# Mutating a minibinder against a Neolewinella SMI1/KNR4 family protein

The target is an SMI1/KNR4 family protein from Neolewinella, possibly a single domain of it.

Target sequence: MKFIDTEPDTSIEAIKQIETNHGIQFPSEYVRHILKYNGGSCSPDTFSFMEDGEKAESQIDYFHAVNSGDDYDLSRCIQDLNGEGRLNKYLIPIATDPLGNFVLISCRESDFGKIYFWDHENEFDNSYQPAYLSDTLNEFLNSLYS

Starting binder: MDEREFRRALLDFKFGKEARELALEFSKFMKEALQKLSELSGSGETPKSRRKRRRRLKRALLLAFVEELMRREKRR

A model of the two together, with the target as the first chain:
Amino acid sequence: MKFIDTEPDTSIEAIKQIETNHGIQFPSEYVRHILKYNGGSCSPDTFSFMEDGEKAESQIDYFHAVNSGDDYDLSRCIQDLNGEGRLNKYLIPIATDPLGNFVLISCRESDFGKIYFWDHENEFDNSYQPAYLSDTLNEFLNSLYS
Amino acid sequence: MDEREFRRALLDFKFGKEARELALEFSKFMKEALQKLSELSGSGETPKSRRKRRRRLKRALLLAFVEELMRREKRR
């Protein structure tokens, strides 16, 4: 696994400020990941998910970054999606694909740390649920392929 | 269109399944090409500058590709 185009390293204090600002607690595995790789793109980057009973795939474009100050800023993305009610408060968009969809990590007590894929085209389908990807972030990253 | 406007436009754009597959294939091709281009352009570029250049180019090409997909969908 190789990361490129990461932002400058961040700190535990900056991450905790985001948690406080949005009233959430990140899974420890995600905190450790951000401290090692703040944002960036990865290789391999492709993952599969189930869509309407069939396999589909997408690609990680960029991970969101702490204090990047641009459109890939994690706190800004949380505000724009979760803060505006487009995503459940506890489903945190940690990365985007090239087409405006998101990889999510759950901060919910019931499924803490699980990884999902959210397809924005289904946002207004009342029956739509984000597609399950893995139980943990490291499992997800280890499953990526070219 | 700047990167903020582009990301917001993508969030509101509906591709449909077949168009998404084509757009994803194009994105994979572009990522490979831009990575090879970065390797050729060499050692003087900072990570921030490389990221900005790659994003700007990707945005322009993907927008053109999306416009063609929209034309194709309307002809169906």

All structures and changes in binding described here are computed predictions, and none has been checked by experiment.

## p.Leu24Met and p.Arg51Asn

What happens when the binder takes p.Leu24Met in helix 2 and p.Arg51Asn in helix 3?

Result: Predicted binding is essentially unchanged, so the starting design remains the running best. Leu24 rests against target Glu57, Ser58 and Gln59, whereas Met24 lies against target Pro98 and Leu99. Asn51 still touches target Asp5 but gives up arginine's hydrogen bond there and its salt bridge to target Glu7. Binder Arg55 picks up Glu7, which may compensate.

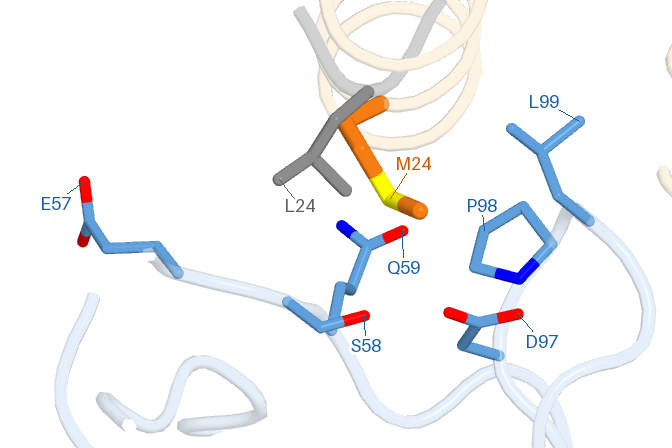
p.Leu24Met near target Glu57, Gln59, Pro98 and Leu99, with the old side chain gray, the new one orange and target residues blue. Here and below, any dashes link polar atoms that lie close in one sampled model; some don't hold up in repeat predictions, and the text doesn't count them.

## p.Lys17Tyr and p.Lys28Asp

How does helix 2 respond to p.Lys17Tyr together with p.Lys28Asp?

Result: The variant is a far poorer predicted binder and is dropped. It cannot be placed reliably on the target. Lys17 and Lys28 form salt bridges with target Glu54 and Glu57, respectively. Neither replacement can do so, and aspartate brings negative charge to an acidic surface, a plausible source of repulsion.

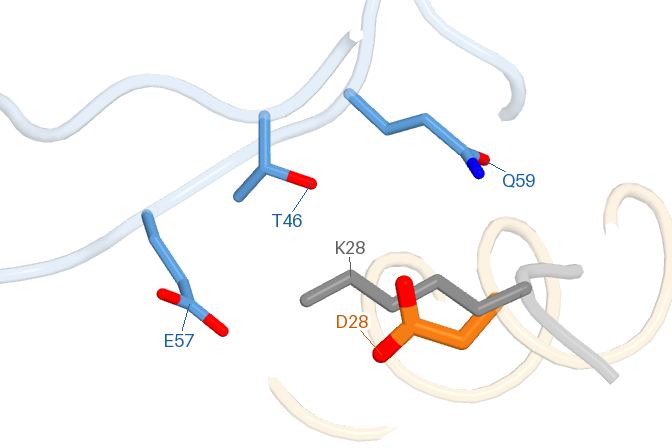
p.Lys28Asp, laid onto the earlier design's pose, with target Thr46, Glu57 and Gln59.

## p.Arg4Leu

What does p.Arg4Leu do in helix 1?

Result: Predicted binding stays about level, and the mutation is not kept. Arg4 has a backbone-mediated hydrogen bond with target Asp71 but also sits near the like-charged target Arg76. Leu4 only grazes Asp71. Losing a bond and relieving a repulsion may roughly cancel.

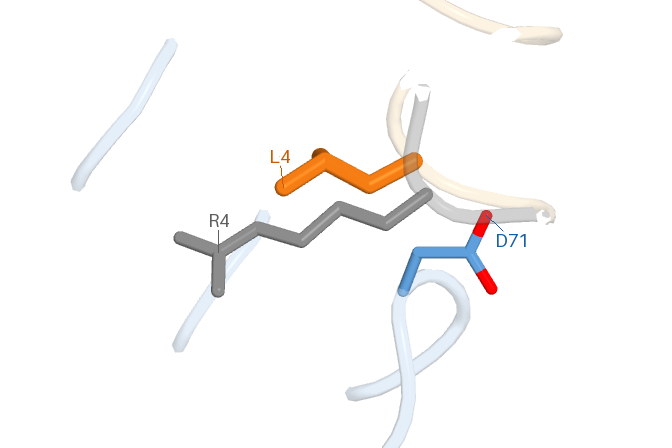
p.Arg4Leu beside target Asp71.

## p.Phe15Ile and p.Lys28Arg

What follows from p.Phe15Ile, in the loop after helix 1, combined with p.Lys28Arg in helix 2?

Result: The pair is predicted to improve binding and becomes the running best. Ile15 keeps phenylalanine's contact with target Leu99, though not the backbone hydrogen bond to target Glu121. Arg28 exchanges lysine's salt bridge to target Glu57 for one to Asp45 and hydrogen-bonds to target Thr46, as suits a guanidinium group with several donors. The binder also shifts, bringing its Phe6 onto Leu99, so neither mutation can be credited alone.

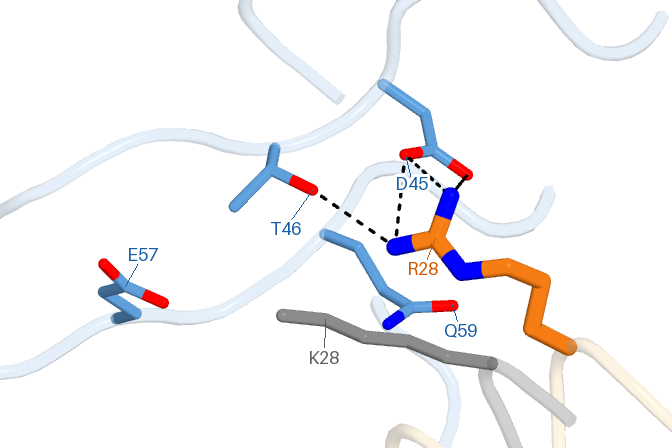
p.Lys28Arg with target Asp45, Thr46, Glu57 and Gln59.

## p.Arg7Met, p.Lys17Arg and p.Lys31Arg

How does the binder fare with p.Arg7Met in helix 1 plus p.Lys17Arg and p.Lys31Arg in helix 2?

Result: Together they are predicted to destabilize the complex, and none is kept. Arg7 lies against target Gly100 and Phe102, while Met7 finds no lasting partner. Arg17 adds a salt bridge to target Glu51. Arg31 adds one to target Asp45 but loses lysine's contacts with target Ser41 and Tyr62. The extra charge pairs apparently fail to make up for the lost contacts.

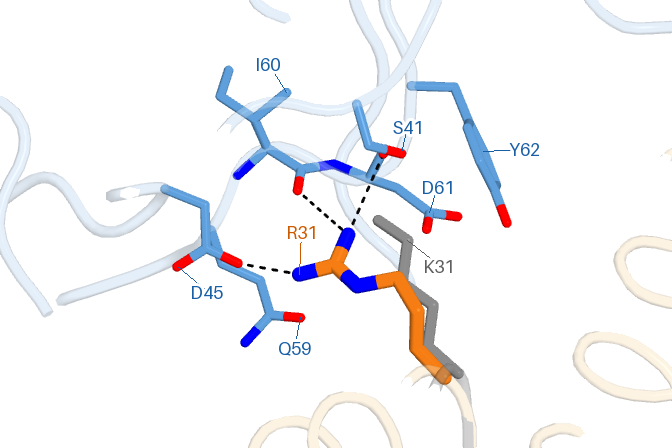
p.Lys31Arg among target Ser41, Asp45, Ile60, Asp61 and Tyr62.

## p.Arg20Lys

Does p.Arg20Lys in helix 2 make a difference?

Result: The variant is a comparable predicted binder, and Arg20 stays. Both side chains lie against target Leu99, while the salt bridge moves from target Glu51 to Asp119. Either residue seems able to supply a hydrocarbon stem for the leucine and a positive tip for a nearby acid.

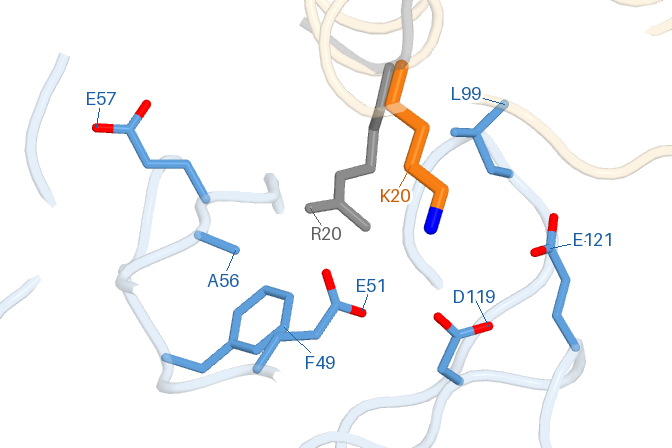
p.Arg20Lys with target Glu51, Leu99 and Asp119.

## p.Arg20Leu, p.Leu24Gln and p.Lys48Val

What about p.Arg20Leu and p.Leu24Gln in helix 2, with p.Lys48Val in helix 3?

Result: The combination is predicted to impair binding severely and is discarded. No dependable bound arrangement emerges. Leucine cannot reproduce Arg20's salt bridge to target Glu51, glutamine puts a polar group where Leu24 meets target Gln59 and Pro98, and valine cannot make Lys48's hydrogen bond to the backbone of target Ser68. Any of these could contribute.

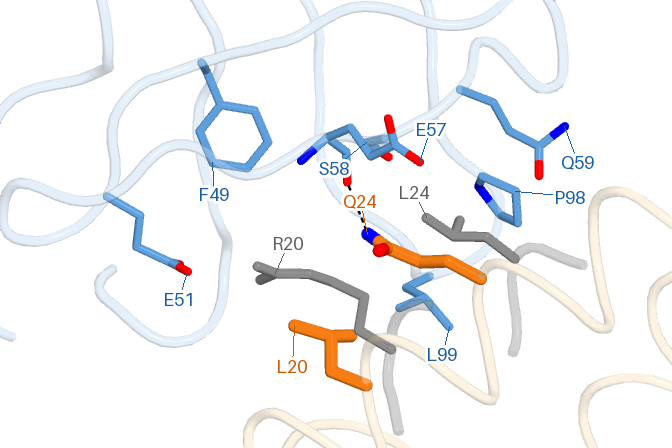
p.Leu24Gln and p.Arg20Leu near target Glu51, Gln59, Pro98 and Leu99.

## p.Asp2Val

Does p.Asp2Val, at the binder's N-terminus, matter?

Result: This variant is a poorer predicted binder, so Asp2 stays. Aspartate only brushes target Asp71, and valine has no stable contact. The binder moves, however, and its Glu3 leaves target Asp71 and Tyr72 while its Phe6 leaves target Leu99. Those losses may explain the outcome, but the contacts do not show why the shift occurs.

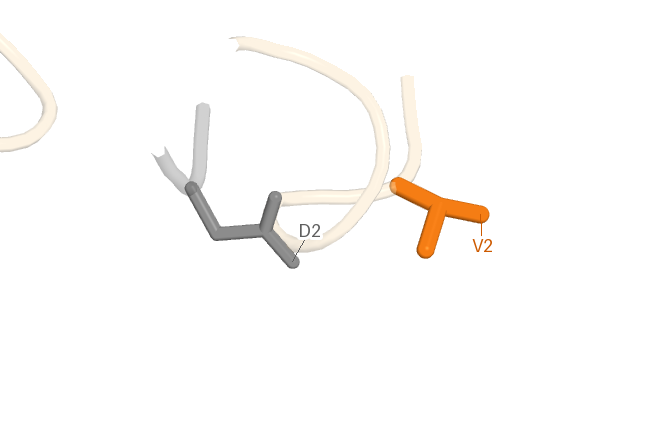
p.Asp2Val, with the old binder laid onto the new pose and no target residue near enough to draw.

## p.Glu21Gln

What is the effect of p.Glu21Gln in helix 2?

Result: The mutation is predicted to stabilize the complex and joins the running best. Glu21 has no consistent partner, and Gln21 makes only light contact with target Glu57. Binder Leu11 also gains contact with target Glu121. Since glutamine is nearly glutamate's shape without the charge, reduced repulsion from the acidic surface is a likely explanation.

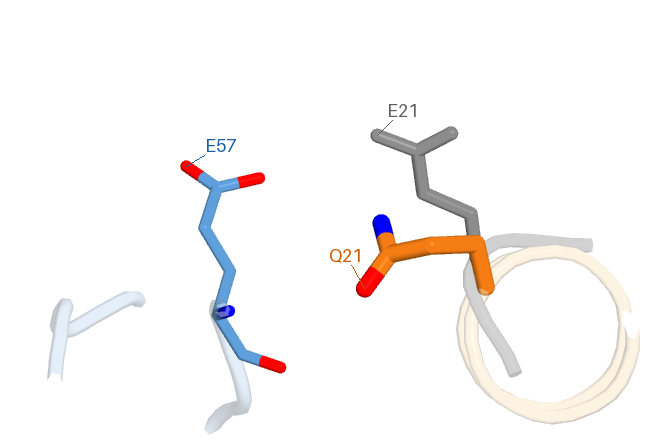
p.Glu21Gln beside target Glu57.

## p.Leu24Glu

And p.Leu24Glu, one turn further along helix 2?

Result: It is predicted to destabilize the complex greatly and is rejected. Leu24 nestles against target Ser58, Gln59 and Pro98, but the glutamate variant has no convincing placement. A carboxylate here would probably have to shed water close to target Glu57 and Asp97, with little to repay that cost.

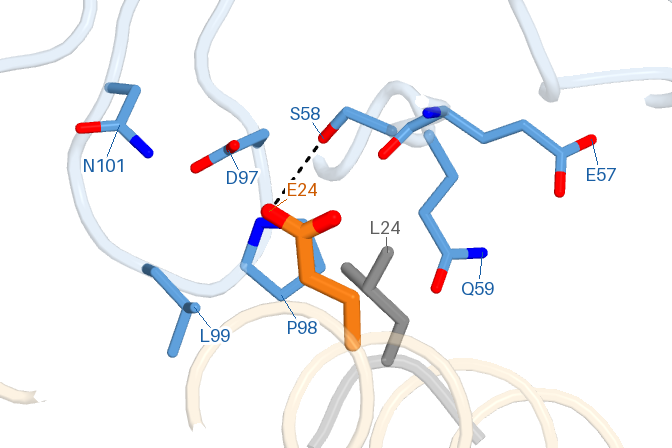
p.Leu24Glu with target Glu57, Ser58, Gln59, Asp97 and Pro98.

## p.Arg20Lys and p.Ser27Val

What happens when p.Arg20Lys is paired with p.Ser27Val in helix 2?

Result: The pair is predicted to impair binding and is not carried forward. Lys20 keeps target Leu99 and Glu51 and adds a salt bridge to Asp119. Val27 touches target Pro98, as serine does, but binder Ala23 loses Leu99 and binder Lys31 loses target Ser41. Because p.Arg20Lys alone is neutral in an earlier background, suspicion falls on the branched valine, which may fit this spot less well.

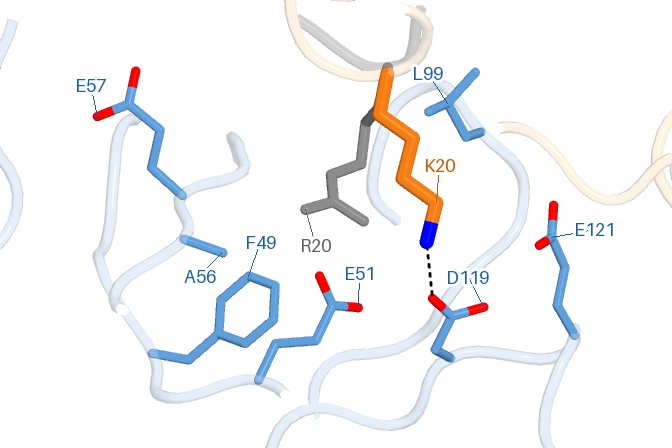
p.Arg20Lys near target Glu51, Leu99 and Asp119.

## p.Phe6Leu and p.Leu11His

How does helix 1 take p.Phe6Leu and p.Leu11His?

Result: The variant is a much poorer predicted binder, and the running best stands. Phe6 reaches target Leu99, which the smaller Leu6 does not. Leu11 lies against target His120 and Glu121, whereas His11 keeps His120 and hydrogen-bonds to target Arg86 and the Gly100 backbone. Binder Glu3 also loses target Asp71 and Tyr72. Lost packing may outweigh the new polar bonds, though the two mutations cannot be separated.

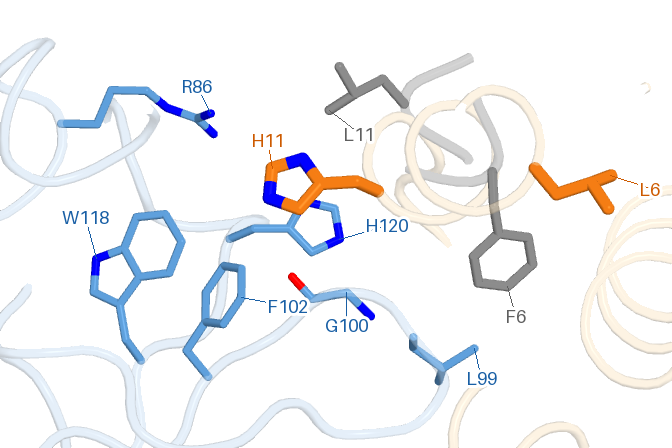
p.Leu11His and p.Phe6Leu with target Arg86, Leu99, Gly100 and His120, the old binder laid onto the new pose.

## p.Arg4Lys and p.Ile15Ala

What comes of p.Arg4Lys in helix 1 with p.Ile15Ala in the following loop?

Result: They are predicted to impair binding, and both are set aside. Arg4 skims target Asp80 and Ile15 has a backbone hydrogen bond to target Glu121, but neither replacement holds a contact. Binder Leu11 also leaves target His120 and Glu121. Position 4 tolerates leucine in the starting design, so a plausible reading is that alanine gives the loop too little support.

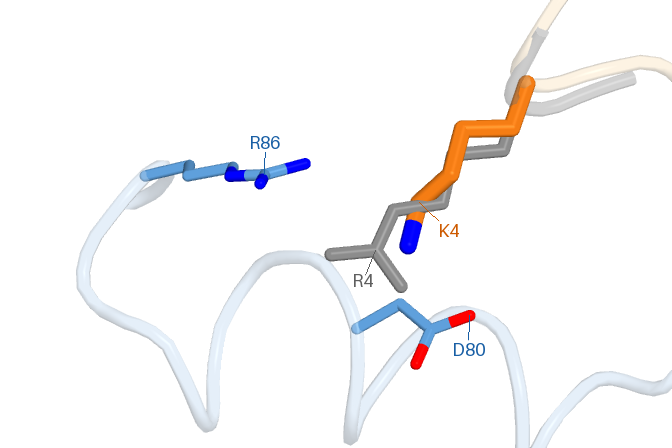
p.Arg4Lys near target Asp80 and Arg86.

## p.Ser27Gly and p.Leu62Phe

What do p.Ser27Gly in helix 2 and p.Leu62Phe in helix 3 do together?

Result: The pair is predicted to destabilize the complex markedly and is dropped. Gly27 loses serine's contact with target Pro98. Phe62 meets target Pro98 and Leu99 just as leucine does, yet binder Phe6 and Arg7 lose target Leu99 and Gly100, respectively. Glycine may loosen its helix, or the larger ring may push helix 1 aside.

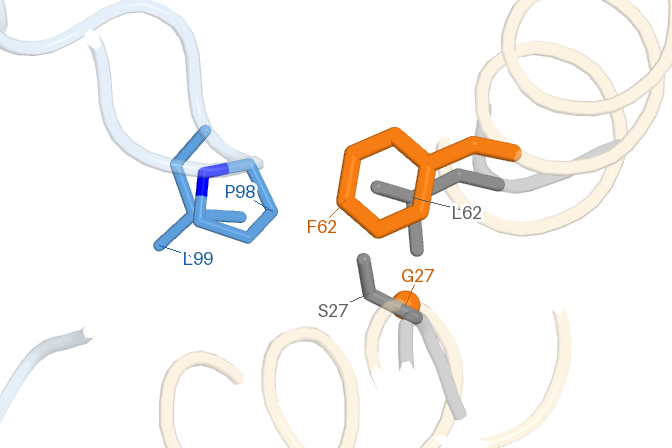
p.Leu62Phe and p.Ser27Gly around target Pro98 and Leu99.

## p.Leu11Gln, p.Gln35Arg and p.Lys48His

What if each helix takes one mutation: p.Leu11Gln, p.Gln35Arg and p.Lys48His?

Result: This variant is a better predicted binder and becomes the running best. Gln11 replaces leucine's packing against target His120 and Glu121 with glancing contacts. Arg35 turns a faint contact with target Asp5 into a salt bridge. His48 keeps the hydrogen bond to the target Ser68 backbone, adds one to target Glu7 and leans on target Asp70. Better pairing with these acids could explain the gain, but no mutation is isolated.

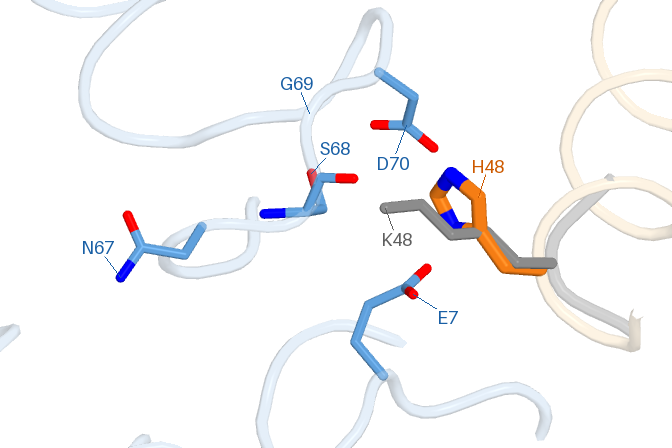
p.Lys48His with target Glu7, Ser68 and Asp70.

## p.Leu24Asn

How does p.Leu24Asn in helix 2 compare?

Result: Predicted binding hardly moves, and Leu24 is retained. Asn24 preserves leucine's contacts with target Gln59 and Pro98 and makes a hydrogen bond to target Ser58. The site can evidently accept a compact, neutral polar residue, which points to charge or length, more than polarity, as the trouble with glutamate.

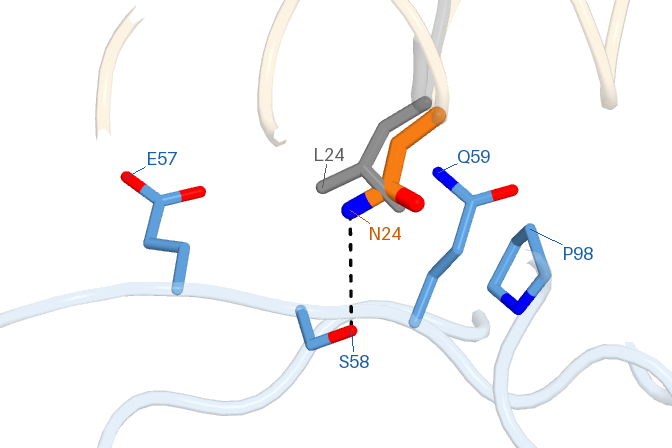
p.Leu24Asn with target Ser58, Gln59 and Pro98.

## p.Gln11Gly

What does removing a helix 1 side chain with p.Gln11Gly do?

Result: The variant is a similar predicted binder and is not adopted. Gln11 lightly touches target His120, Glu121, Glu123 and Phe124, while Gly11 just reaches His120. The glutamine side chain therefore seems to contribute little in this design.

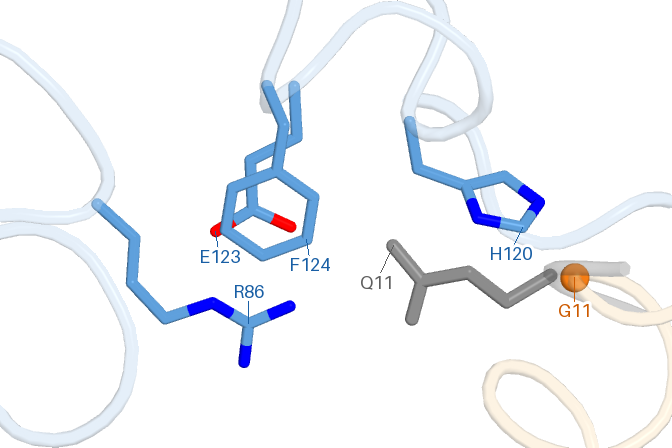
p.Gln11Gly near target Arg86, His120, Glu123 and Phe124.

## p.Arg28Tyr

What is the effect of p.Arg28Tyr in helix 2?

Result: The mutation is predicted to impair binding, so Arg28 stays. Its salt bridge to target Asp45 and hydrogen bond to target Thr46 give way to marginal tyrosine contacts with Asp45 and Gln59. Together with the earlier lysine and aspartate designs, this suggests a preference for positive charge here.

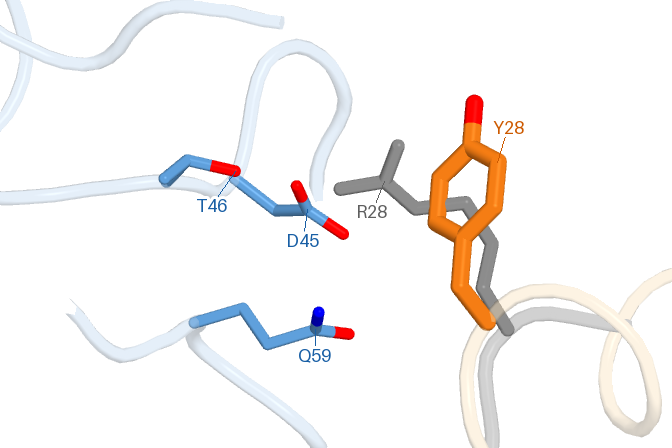
p.Arg28Tyr with target Asp45, Thr46 and Gln59.

## p.Leu10Met and p.Met70Ala

How does the binder fare with p.Leu10Met in helix 1 and p.Met70Ala in helix 3?

Result: The pair is predicted to stabilize the complex and becomes the running best. Met10 rests on target Leu99 as leucine does, and neither residue at position 70 engages the target. Binder Glu3 trades target Asp71 for a salt bridge to Arg76, while binder Asp2 and Arg4 move near like charges. These mixed changes do not clearly explain the gain.

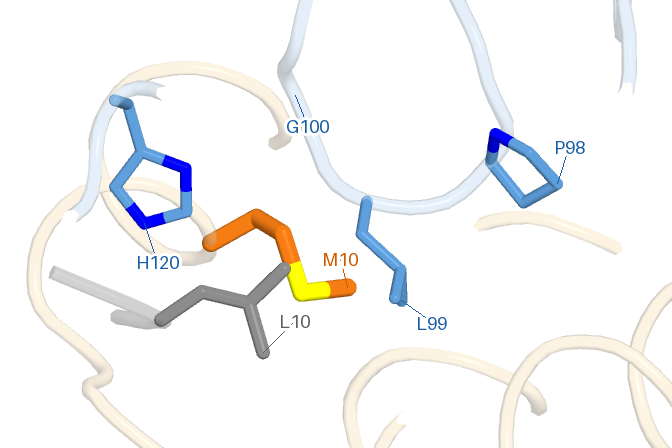
p.Leu10Met with target Pro98, Leu99, Gly100 and His120.

## The overall best design

Final binder: MDEREFRRAMQDFKIGKEARQLALEFSRFMKEALRKLSELSGSGETPHSRRKRRRRLKRALLLAFVEELARREKRR

This design carries p.Leu10Met, p.Leu11Gln, p.Phe15Ile, p.Glu21Gln, p.Lys28Arg, p.Gln35Arg, p.Lys48His and p.Met70Ala. It is a far better predicted binder than the starting design, and its interface is modelled with confidence. The earlier contacts of Arg35 and His48 do not persist in this model, so their roles remain uncertain.

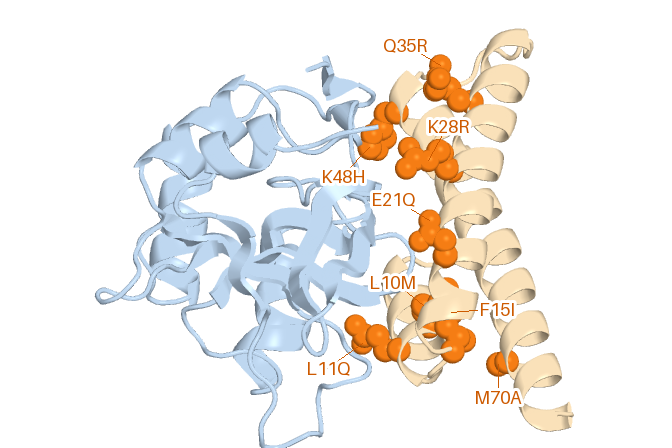
The final complex, with the target pale blue, the binder pale orange and side chains that differ from the start as orange spheres.

## What this target wants from a binder

The predictions favor close packing around target Pro98 and Leu99, supplied by binder Met10, Ala23, Leu24, Ser27, Leu62 and the stem of Arg20. Position 10 works with methionine or leucine, and position 24 needs to be uncharged, with leucine, methionine and asparagine all tolerated. Small serine appears to suit position 27.

Around this patch, the predictions favor positive side chains facing the target's acids. Binder Arg28 pairs with target Asp45, Lys31 with Asp61, and arginine or lysine at position 20 with Glu51 or Asp119. Binder Lys17 reaches target Asp52, and Arg7 pairs with target Asp80 while lying against Leu81 and Phe102. In helix 3, Arg51, Lys52, Arg54, Arg55, Lys58 and Arg59 meet target Asp5, Glu7, Asp61, Asp70 and Asp71, although most of these binder positions are untested. Positions 4 and 11 look more forgiving.

The predictions argue most clearly against glutamate at binder positions 21 and 24, tyrosine at 28 and valine at 2. Aspartate at 28, loss of the positive charge at 7, 17 or 20, smaller residues at 6 or 15, valine or glycine at 27 and phenylalanine at 62 all occur in poorer predicted binders, but only alongside other mutations, so they are less certain warnings.